# Fitting a minibinder to an SseB domain

The surface in question is a patch of strands and loops with a short helical stretch beside it, where leucines and valines lie among prolines, glycines and polar side chains. It belongs to an SseB protein N-terminal domain-containing protein from Actinomycetes, and the binder is a 65-residue minibinder. All structures and binding outcomes here are computed from modelled interfaces, not measured.

Target sequence: MRQQARANPGQWIYSIDPDIGDPNGQVPGWAIRGGYPTTPDGQIDTRGYRANPNYRPGPRTLGLPRPTNRVERALELAATGYGPKENLLRALADAELCMLTVPGQPGHVLVADEAGRSMLVGYTSPTRVPAGTSYLQVPVRTLLPGLGGALLRLNPGTPPTVTLPGDDLVRLLGQ

Starting binder: MKIFRILKQREDDDYIYQIAEVVDLKTGKKLEAMKLIYDKKTNFLYIHPLDKDFKKLMDELFKKR

Structure prediction before any mutation:
Amino acid sequence: MRQQARANPGQWIYSIDPDIGDPNGQVPGWAIRGGYPTTPDGQIDTRGYRANPNYRPGPRTLGLPRPTNRVERALELAATGYGPKENLLRALADAELCMLTVPGQPGHVLVADEAGRSMLVGYTSPTRVPAGTSYLQVPVRTLLPGLGGALLRLNPGTPPTVTLPGDDLVRLLGQ
Amino acid sequence: MKIFRILKQREDDDYIYQIAEVVDLKTGKKLEAMKLIYDKKTNFLYIHPLDKDFKKLMDELFKKR
Repeated sequence: MRQQARANPGQWIYSIDPDIGDPNGQVPGWAIRGGYPTTPDGQIDTRGYRANPNYRPGPRTLGLPRPTNRVERALELAATGYGPKENLLRALADAELCMLTVPGQPGHVLVADEAGRSMLVGYTSPTRVPAGTSYLQVPVRTLLPGLGGALLRLNPGTPPTVTLPGDDLVRLLGQ
Repeated sequence: MKIFRILKQREDDDYIYQIAEVVDLKTGKKLEAMKLIYDKKTNFLYIHPLDKDFKKLMDELFKKR
């Protein structure tokens, strides 16, 4: 910030969310935390800070758990609007999920919602699975028969949580 | 700790149908009743909570066998 203030005396220096990859490139307005004015001699006026009321914090600013794999990074970016859902779908295509099981019963759990739509619940890593929960880690591709017309809910109870239409994965993997 | 207790079961060539309840082992208290349907072809276990309309459907299913 001091170096930027010296280059732009009498202008504003912006604080950019750390989840923006290139803060010197084109930055969306919602990723600007706020700004400081500079003095005519190029110093930062820290008393003049102006917060951006339209700022939407990214994953690190929200304090979300650090991602442990490619799916978790894509998920947190999609959940905060910092990345496209298409990147999450592509990451899921070649990944495994921890899928719920019922002890003593075969198969991966599908739960009907109140409207009768089936929902698969999955976790992006073993560390996300609630303590005492029965699960198996399986390739997402093996879930395709149950995804059509269903919802896939990722990481319920351990933010960030994302729900995807299963048809989006069926469409991607059917290409 | 919670466990599934199977109350009734029926099976055909494609499916295993069960009525179950979730029981808290420490209190013995019934927490929830549900239908389980295992699809042998897809390896999916469908879980449906029981309610008034669902109970009627389950009564019809057990009439078949």

Each trial edits the parent, meaning the best design so far, and is compared with it. The starting binder cannot be placed on the target with confidence.

## The binder's helix and first two strands

Q: Asp59, in the binder's helix, has no assignable contacts. Does changing aspartate 59 to histidine strengthen or weaken the binder's hold on the target?

A: Neither; predicted binding is about equal. The binder still lacks a reliable pose, and the parent stays.

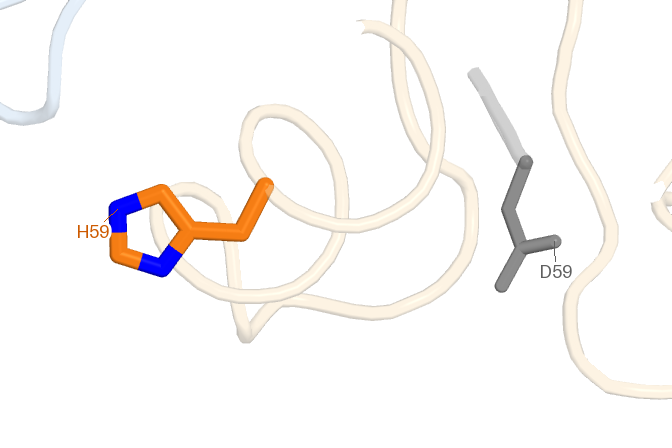
Aspartate 59 to histidine, with the old binder laid onto the new pose: old side chains are gray, new ones orange and target residues blue, though none is close enough to draw here. In every panel, a dashed line is a polar contact in that particular model; the text counts only contacts that most of the models share.

Q: What is the impact of phenylalanine 4 to tryptophan plus glutamine 18 to arginine, in the first and second strands of this unplaced binder?

A: Predicted binding is essentially unaffected. No dependable pose emerges, and neither edit is kept.

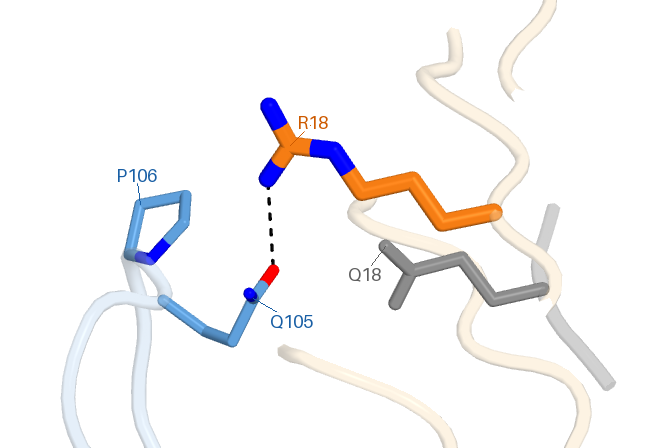
Glutamine 18 to arginine, beside target Gln105 and Pro106.

Q: Lys55, in the binder's helix, has no known partner either. Would skipping lysine 55 to glutamate mean missing a better binder?

A: Yes, it is predicted to bind better and becomes the parent. The binder now has a pose, yet Glu55 makes no lasting contact with the target. The charge reversal may act indirectly, perhaps through the helix.

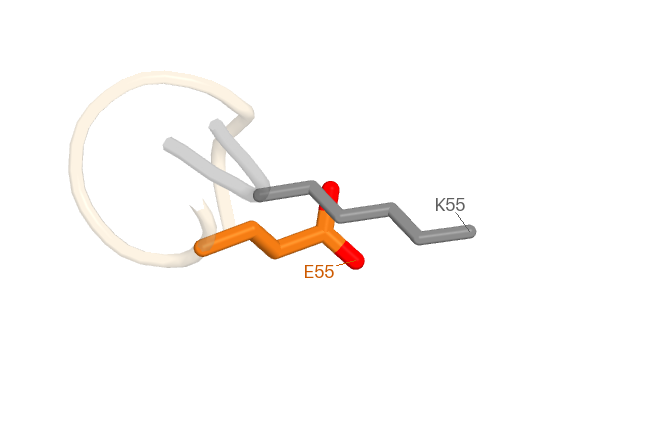
Lysine 55 to glutamate, with the old binder laid onto the new pose and no target residue within drawing range.

Q: Binder Phe4 rests on target Val102, and binder Gln18 hydrogen-bonds to target Gln105. Is a variant with phenylalanine 4 to leucine and glutamine 18 to lysine worse?

A: No, it is predicted to be better, and both edits carry forward. Leu4 only grazes Val102, Lys18 keeps the hydrogen bond, and binder Leu36 now meets Gln105. Lysine's amine is a suitable donor for a glutamine oxygen, but neither edit can be credited alone.

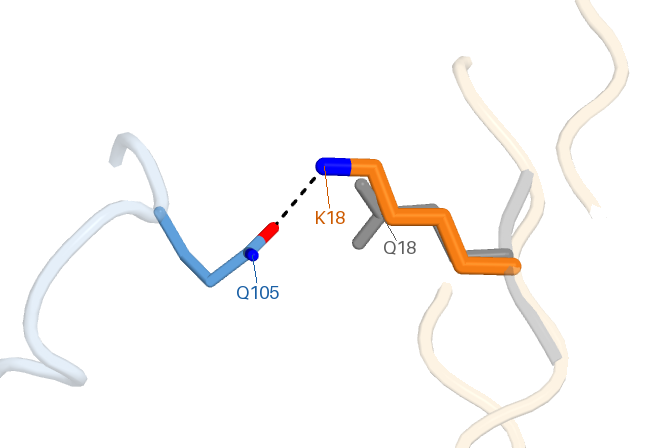
Glutamine 18 to lysine, beside target Gln105.

## The binder's third and fourth strands

Q: Binder Leu45 lies against target Val102 and Gln105, and its backbone hydrogen-bonds to those of His108 and Leu110. Suppose we change leucine 45 to phenylalanine: is the binder poorer?

A: Yes, poorer by prediction. Phe45 keeps those contacts and adds target Gly107 and Val109, while binder Ile3 and Phe44 also gain contacts. However, binder Leu36 loses Gln105 and binder Tyr38 loses Gly107, so the larger ring may be displacing its neighbors.

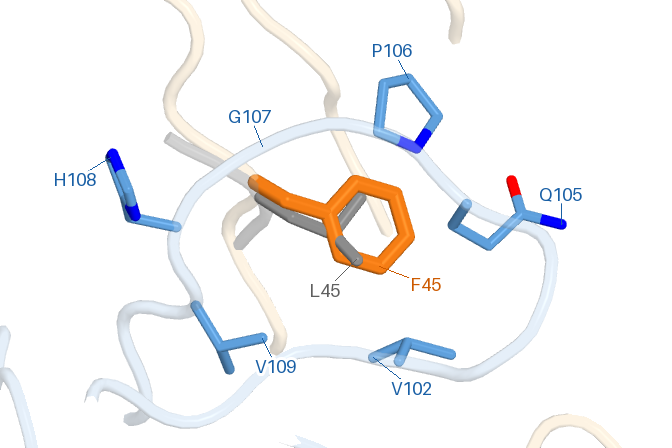
Leucine 45 to phenylalanine, among target Val102 and Gln105 through Val109.

Q: Binder Asn43 forms a backbone hydrogen bond with target His108. Would asparagine 43 to histidine make the design bind any differently?

A: Yes, it is expected to bind more weakly. The bond survives, but farther along the strand Tyr46 loses target Leu110 and His48 loses target Ala112. The ring may alter how the whole strand lies.

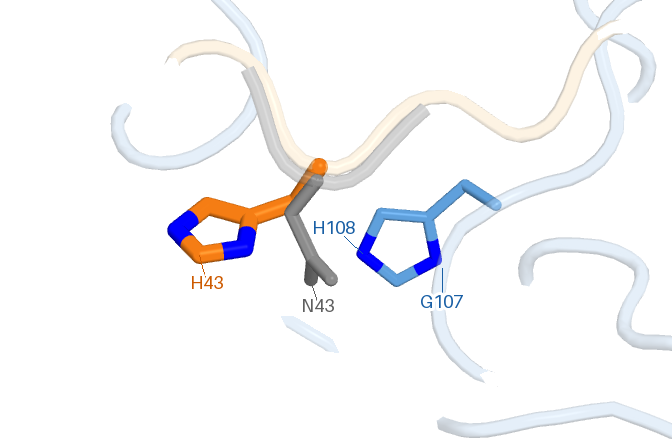
Asparagine 43 to histidine, beside target Gly107 and His108.

Q: Binder Asn43 and Leu45 both pair with the target's backbone at His108. Is binding better or worse with asparagine 43 to glutamine and leucine 45 to tyrosine together?

A: Far worse in the prediction, with no reliable pose left. Strand pairing may be disrupted, though this trial cannot say by which edit.

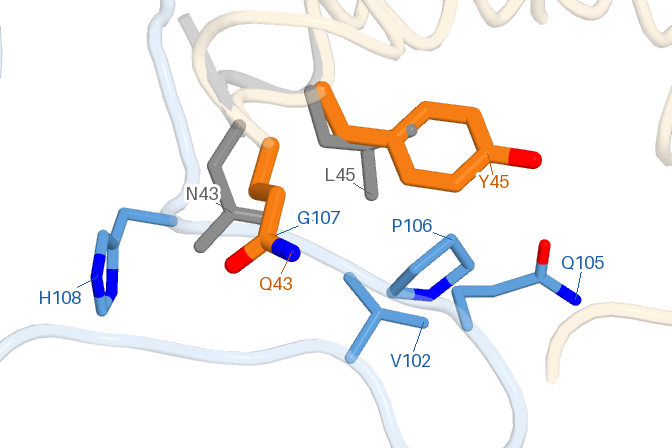
Leucine 45 to tyrosine and asparagine 43 to glutamine, laid onto the earlier pose near target Val102 and Gln105 through His108.

Q: What does asparagine 43 to glutamine do alone, at that same backbone link to target His108?

A: Predicted binding falls sharply, and the pose again becomes uncertain. One extra methylene is enough, even with Leu45 intact. Since the original bond uses only backbone atoms, asparagine may matter by supporting the local backbone shape.

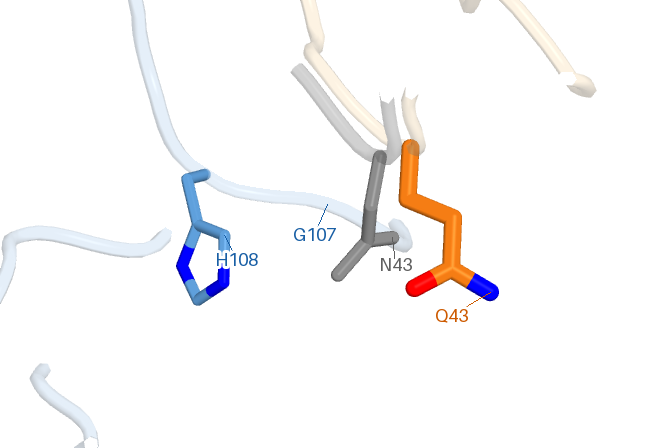
Asparagine 43 to glutamine, beside target Gly107 and His108.

Q: Binder Tyr38 covers target Pro106 and Gly107, while binder Ile47 touches target Val109 and bonds to the backbone of Leu110. Would passing over tyrosine 38 to isoleucine with isoleucine 47 to methionine cost us a better binder?

A: No, predicted binding declines steeply, and the binder cannot be placed reliably. Both replacements are hydrophobic, which suggests that shape matters at one or both sites.

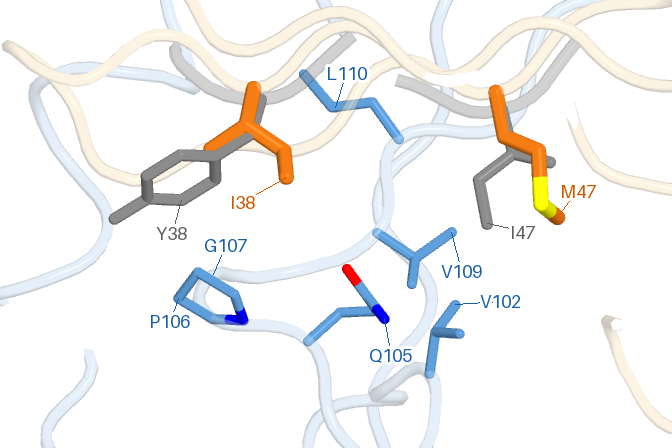
Isoleucine 47 to methionine and tyrosine 38 to isoleucine, with target residues including Pro106, Gly107, Val109 and Leu110.

Q: Binder Lys18 hydrogen-bonds to target Gln105, and binder Asn43 to the target backbone at His108. Is a variant with lysine 18 to leucine and asparagine 43 to leucine worse?

A: Yes, it is predicted to be worse. The pose shifts: Leu18 has no stable partner, and Leu43 pairs with and leans on target Val109. Despite some new contacts elsewhere, binder Leu36 and Tyr38 let go of the target loop from Gln105 to Gly107. That loss or the altered strand pairing could be responsible.

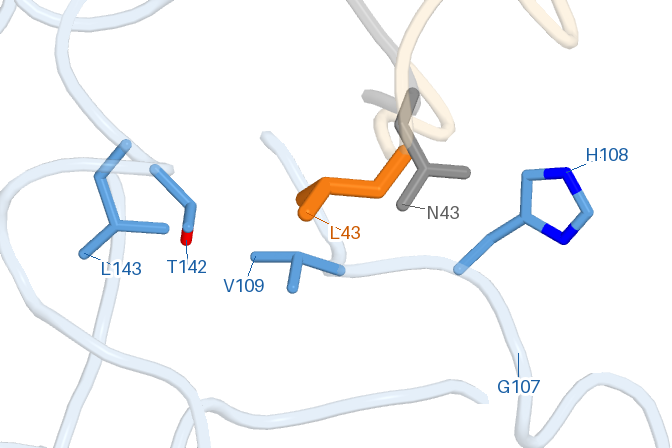
Asparagine 43 to leucine, near target Gly107, His108, Val109, Thr142 and Leu143.

Q: Suppose the only edit is tyrosine 38 to valine, where the ring covers target Pro106 and Gly107. Is the binder poorer?

A: Yes, it is predicted to be much poorer, and it has no trustworthy pose. Aromatic rings sit well against proline and the exposed backbone of glycine, and valine is probably too short to substitute.

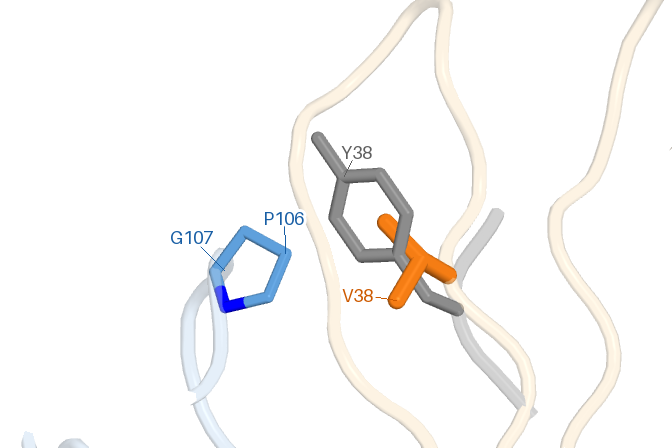
Tyrosine 38 to valine, beside target Pro106 and Gly107.

Q: Would isoleucine 47 to glutamate, at the binder's contact with target Val109 and the backbone of Leu110, change binding?

A: Yes, modelled binding is far weaker, and no convincing pose remains. A likely cause is the cost of taking a charged group out of water and setting it against valine.

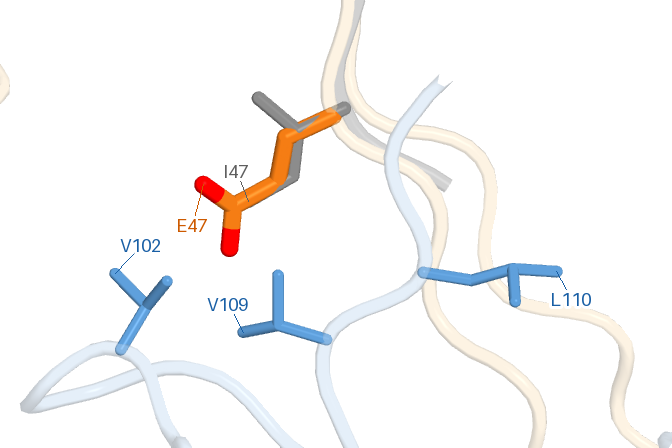
Isoleucine 47 to glutamate, laid onto the earlier pose near target Val102, Val109 and Leu110.

## The helix and sheet together

Q: Binder Asp59 has no regular contact with the target. With Leu4, Lys18 and Glu55 now present, does aspartate 59 to histidine give a better or a worse binder?

A: Far better by prediction, and this becomes the parent. His59 has no regular contact either, but the pose shifts. Binder Leu4, Phe44 and Ile47 gain target Gln105, Pro145 and Val111 respectively, while binder Thr42 loses Pro145 and Phe44 loses target Leu120. The same edit makes little difference in the starting binder, so its benefit seems to depend on earlier edits. Perhaps it relieves repulsion from Glu55, one helical turn away.

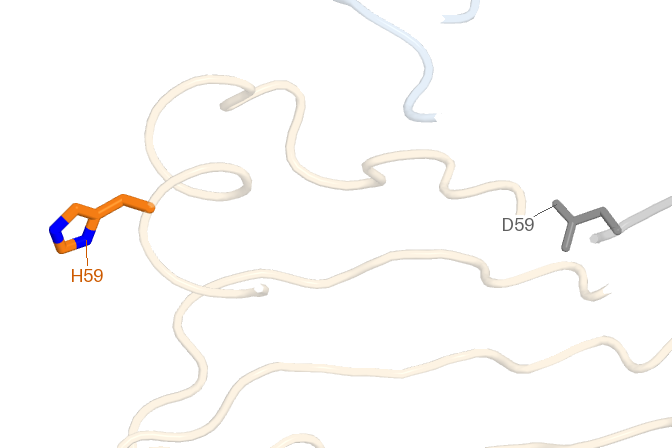
Aspartate 59 to histidine, with the old binder laid onto the new pose and no target residue near enough to show.

Q: Binder Lys8 has no consistent target partner, while binder Tyr46 rests on target Leu110. What is the effect of lysine 8 to glutamate with tyrosine 46 to alanine?

A: Computed binding strength drops greatly. Glu8 remains unengaged and Ala46 hardly reaches Leu110, although binder Thr42 regains target Pro145. The missing ring is a plausible cause, but this pair does not isolate it.

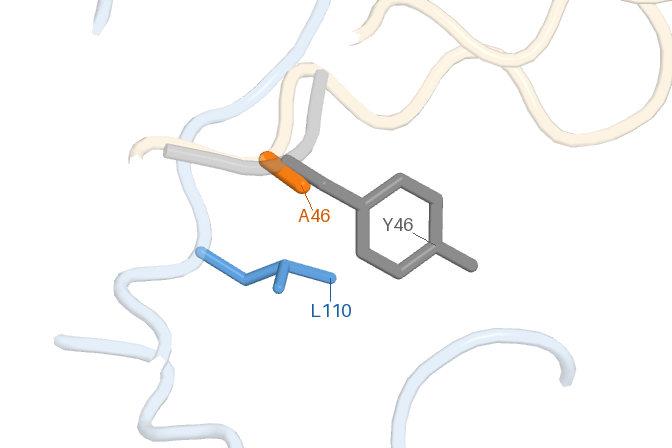
Tyrosine 46 to alanine, beside target Leu110.

Q: Binder Tyr38 lies on target Pro106 and Gly107, and Leu57 in the binder's helix brushes target Val111. Would dropping tyrosine 38 to phenylalanine with leucine 57 to phenylalanine mean missing an improvement?

A: No, predicted binding is far worse. The contacts look unchanged and do not explain it. Either the lost hydroxyl or the added bulk in the helix could matter.

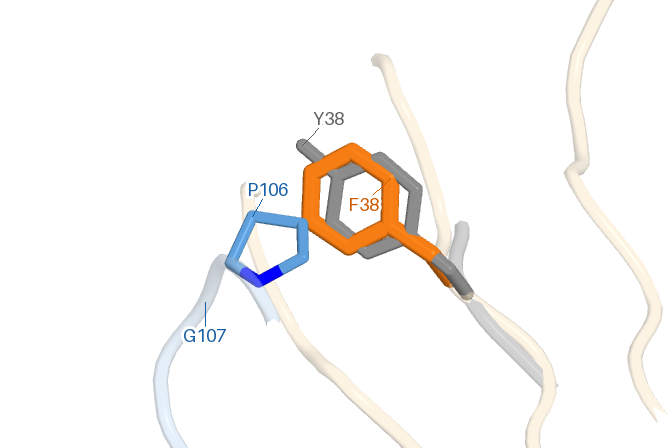
Tyrosine 38 to phenylalanine, beside target Pro106 and Gly107.

Q: Is tyrosine 46 to alanine alone, at the contact with target Leu110, worse than the parent?

A: Yes, far worse in the model, even with Lys8 unchanged. Ala46 only skims Leu110, and binder Ile47 loses both target Val111 and a backbone bond to Ala112. Binder Phe44 trades target Pro145 for Leu120, while binder Thr42 picks up Pro145 and Gly146. A large side chain at 46 probably helps keep the strand seated.

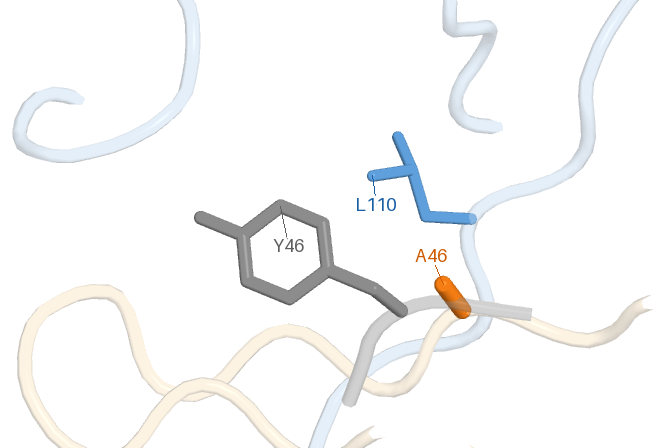
Tyrosine 46 to alanine, with target Leu110 drawn.

Q: Binder Tyr46 meets target Leu110, and Phe54 in the binder's helix sits against target Val111, Asp113 and Met119. Suppose we make tyrosine 46 to arginine and phenylalanine 54 to isoleucine: is the binder poorer?

A: No, it is predicted to be about as good, and the parent stays. Arg46 hydrogen-bonds to target Ser118, while Ile54 retains only Asp113. Unlike alanine, arginine may be long enough to offset the lost ring with a different contact.

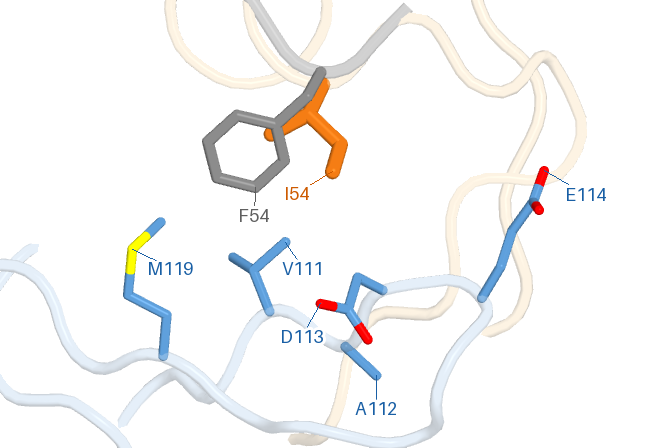
Phenylalanine 54 to isoleucine, near target Val111 through Glu114 and Met119.

Q: Binder His48 just reaches target Ala112. Would histidine 48 to tyrosine, together with phenylalanine 54 to isoleucine at the target's Val111, Asp113 and Met119 patch, change binding?

A: No, predicted binding is essentially the same, and neither edit is kept. Tyr48 settles against Ala112, while Ile54 again holds only Asp113. A gain may cancel a loss, or both may matter little.

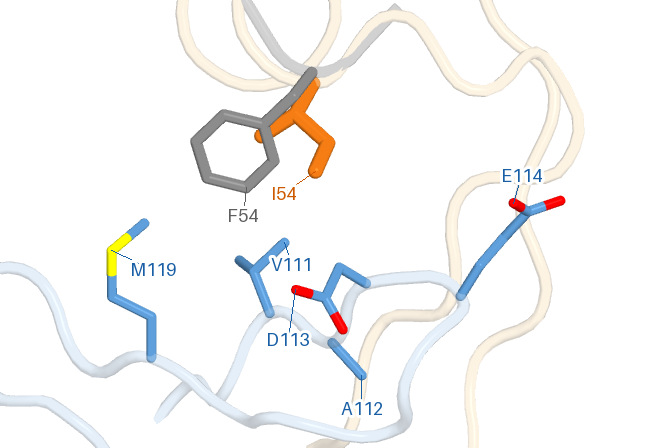
Phenylalanine 54 to isoleucine, with target Val111, Ala112, Asp113, Glu114 and Met119.

## The binder's tail

Q: The binder's terminal Arg65 lightly touches target Pro103. With arginine 65 to glutamine, does the design hold the target more or less tightly than the parent does?

A: Neither; the prediction is about equal, so the parent stays. Gln65 makes fuller contact with Pro103, but this chain end seems to contribute little.

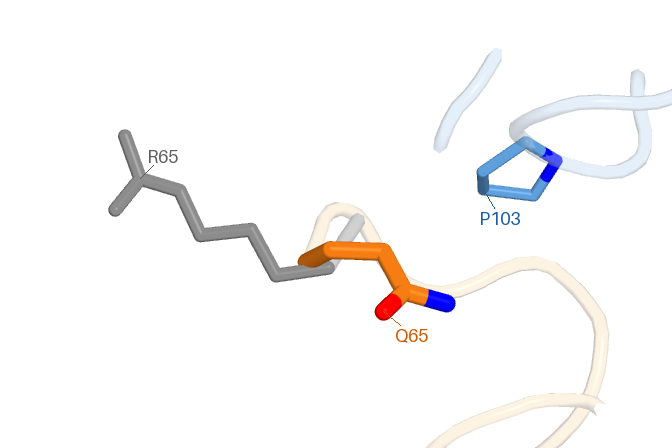
Arginine 65 to glutamine, beside target Pro103.

## The whole interface

The best design carries phenylalanine 4 to leucine, glutamine 18 to lysine, lysine 55 to glutamate and aspartate 59 to histidine. It has a confidently modelled interface and is predicted to bind far better than the start.

Final binder: MKILRILKQREDDDYIYKIAEVVDLKTGKKLEAMKLIYDKKTNFLYIHPLDKDFEKLMHELFKKR

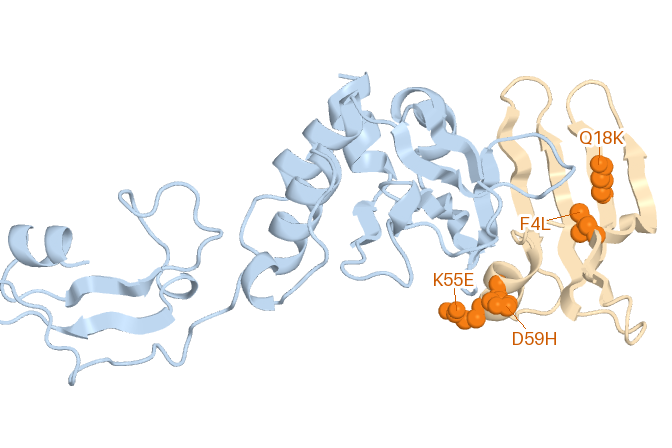
The final complex, with the target pale blue, the binder pale orange and side chains that differ from the start as orange spheres.

The predictions favor a binder whose fourth strand pairs with the target's backbone, linking binder positions 43, 45 and 47 to target His108, Leu110 and Ala112. Along that strand they favor asparagine at 43, leucine at 45, a long side chain such as tyrosine at 46, and hydrophobic isoleucine at 47 against target Val109 and Val111. On the neighboring target loop, they favor binder Tyr38 over Pro106 and Gly107, with binder Leu4, Leu36 and a hydrogen-bonding residue at 18 around Gln105.

Binder Phe44 spans the target's strand and helical stretch, while Met58, Leu61, Phe62 and Lys64 extend the interface, though no trial tests these residues. Binder positions 48, 54 and 65 appear more tolerant in the variants tried. Glu55 and then His59 are favored without any steady contact of their own, so positions off the interface deserve attention too.

The predictions argue against shrinking the binder's side chain at 38 or 46, putting a negative charge at 47, replacing Asn43, or placing an aromatic ring at 45, where added contacts come with weaker predicted binding.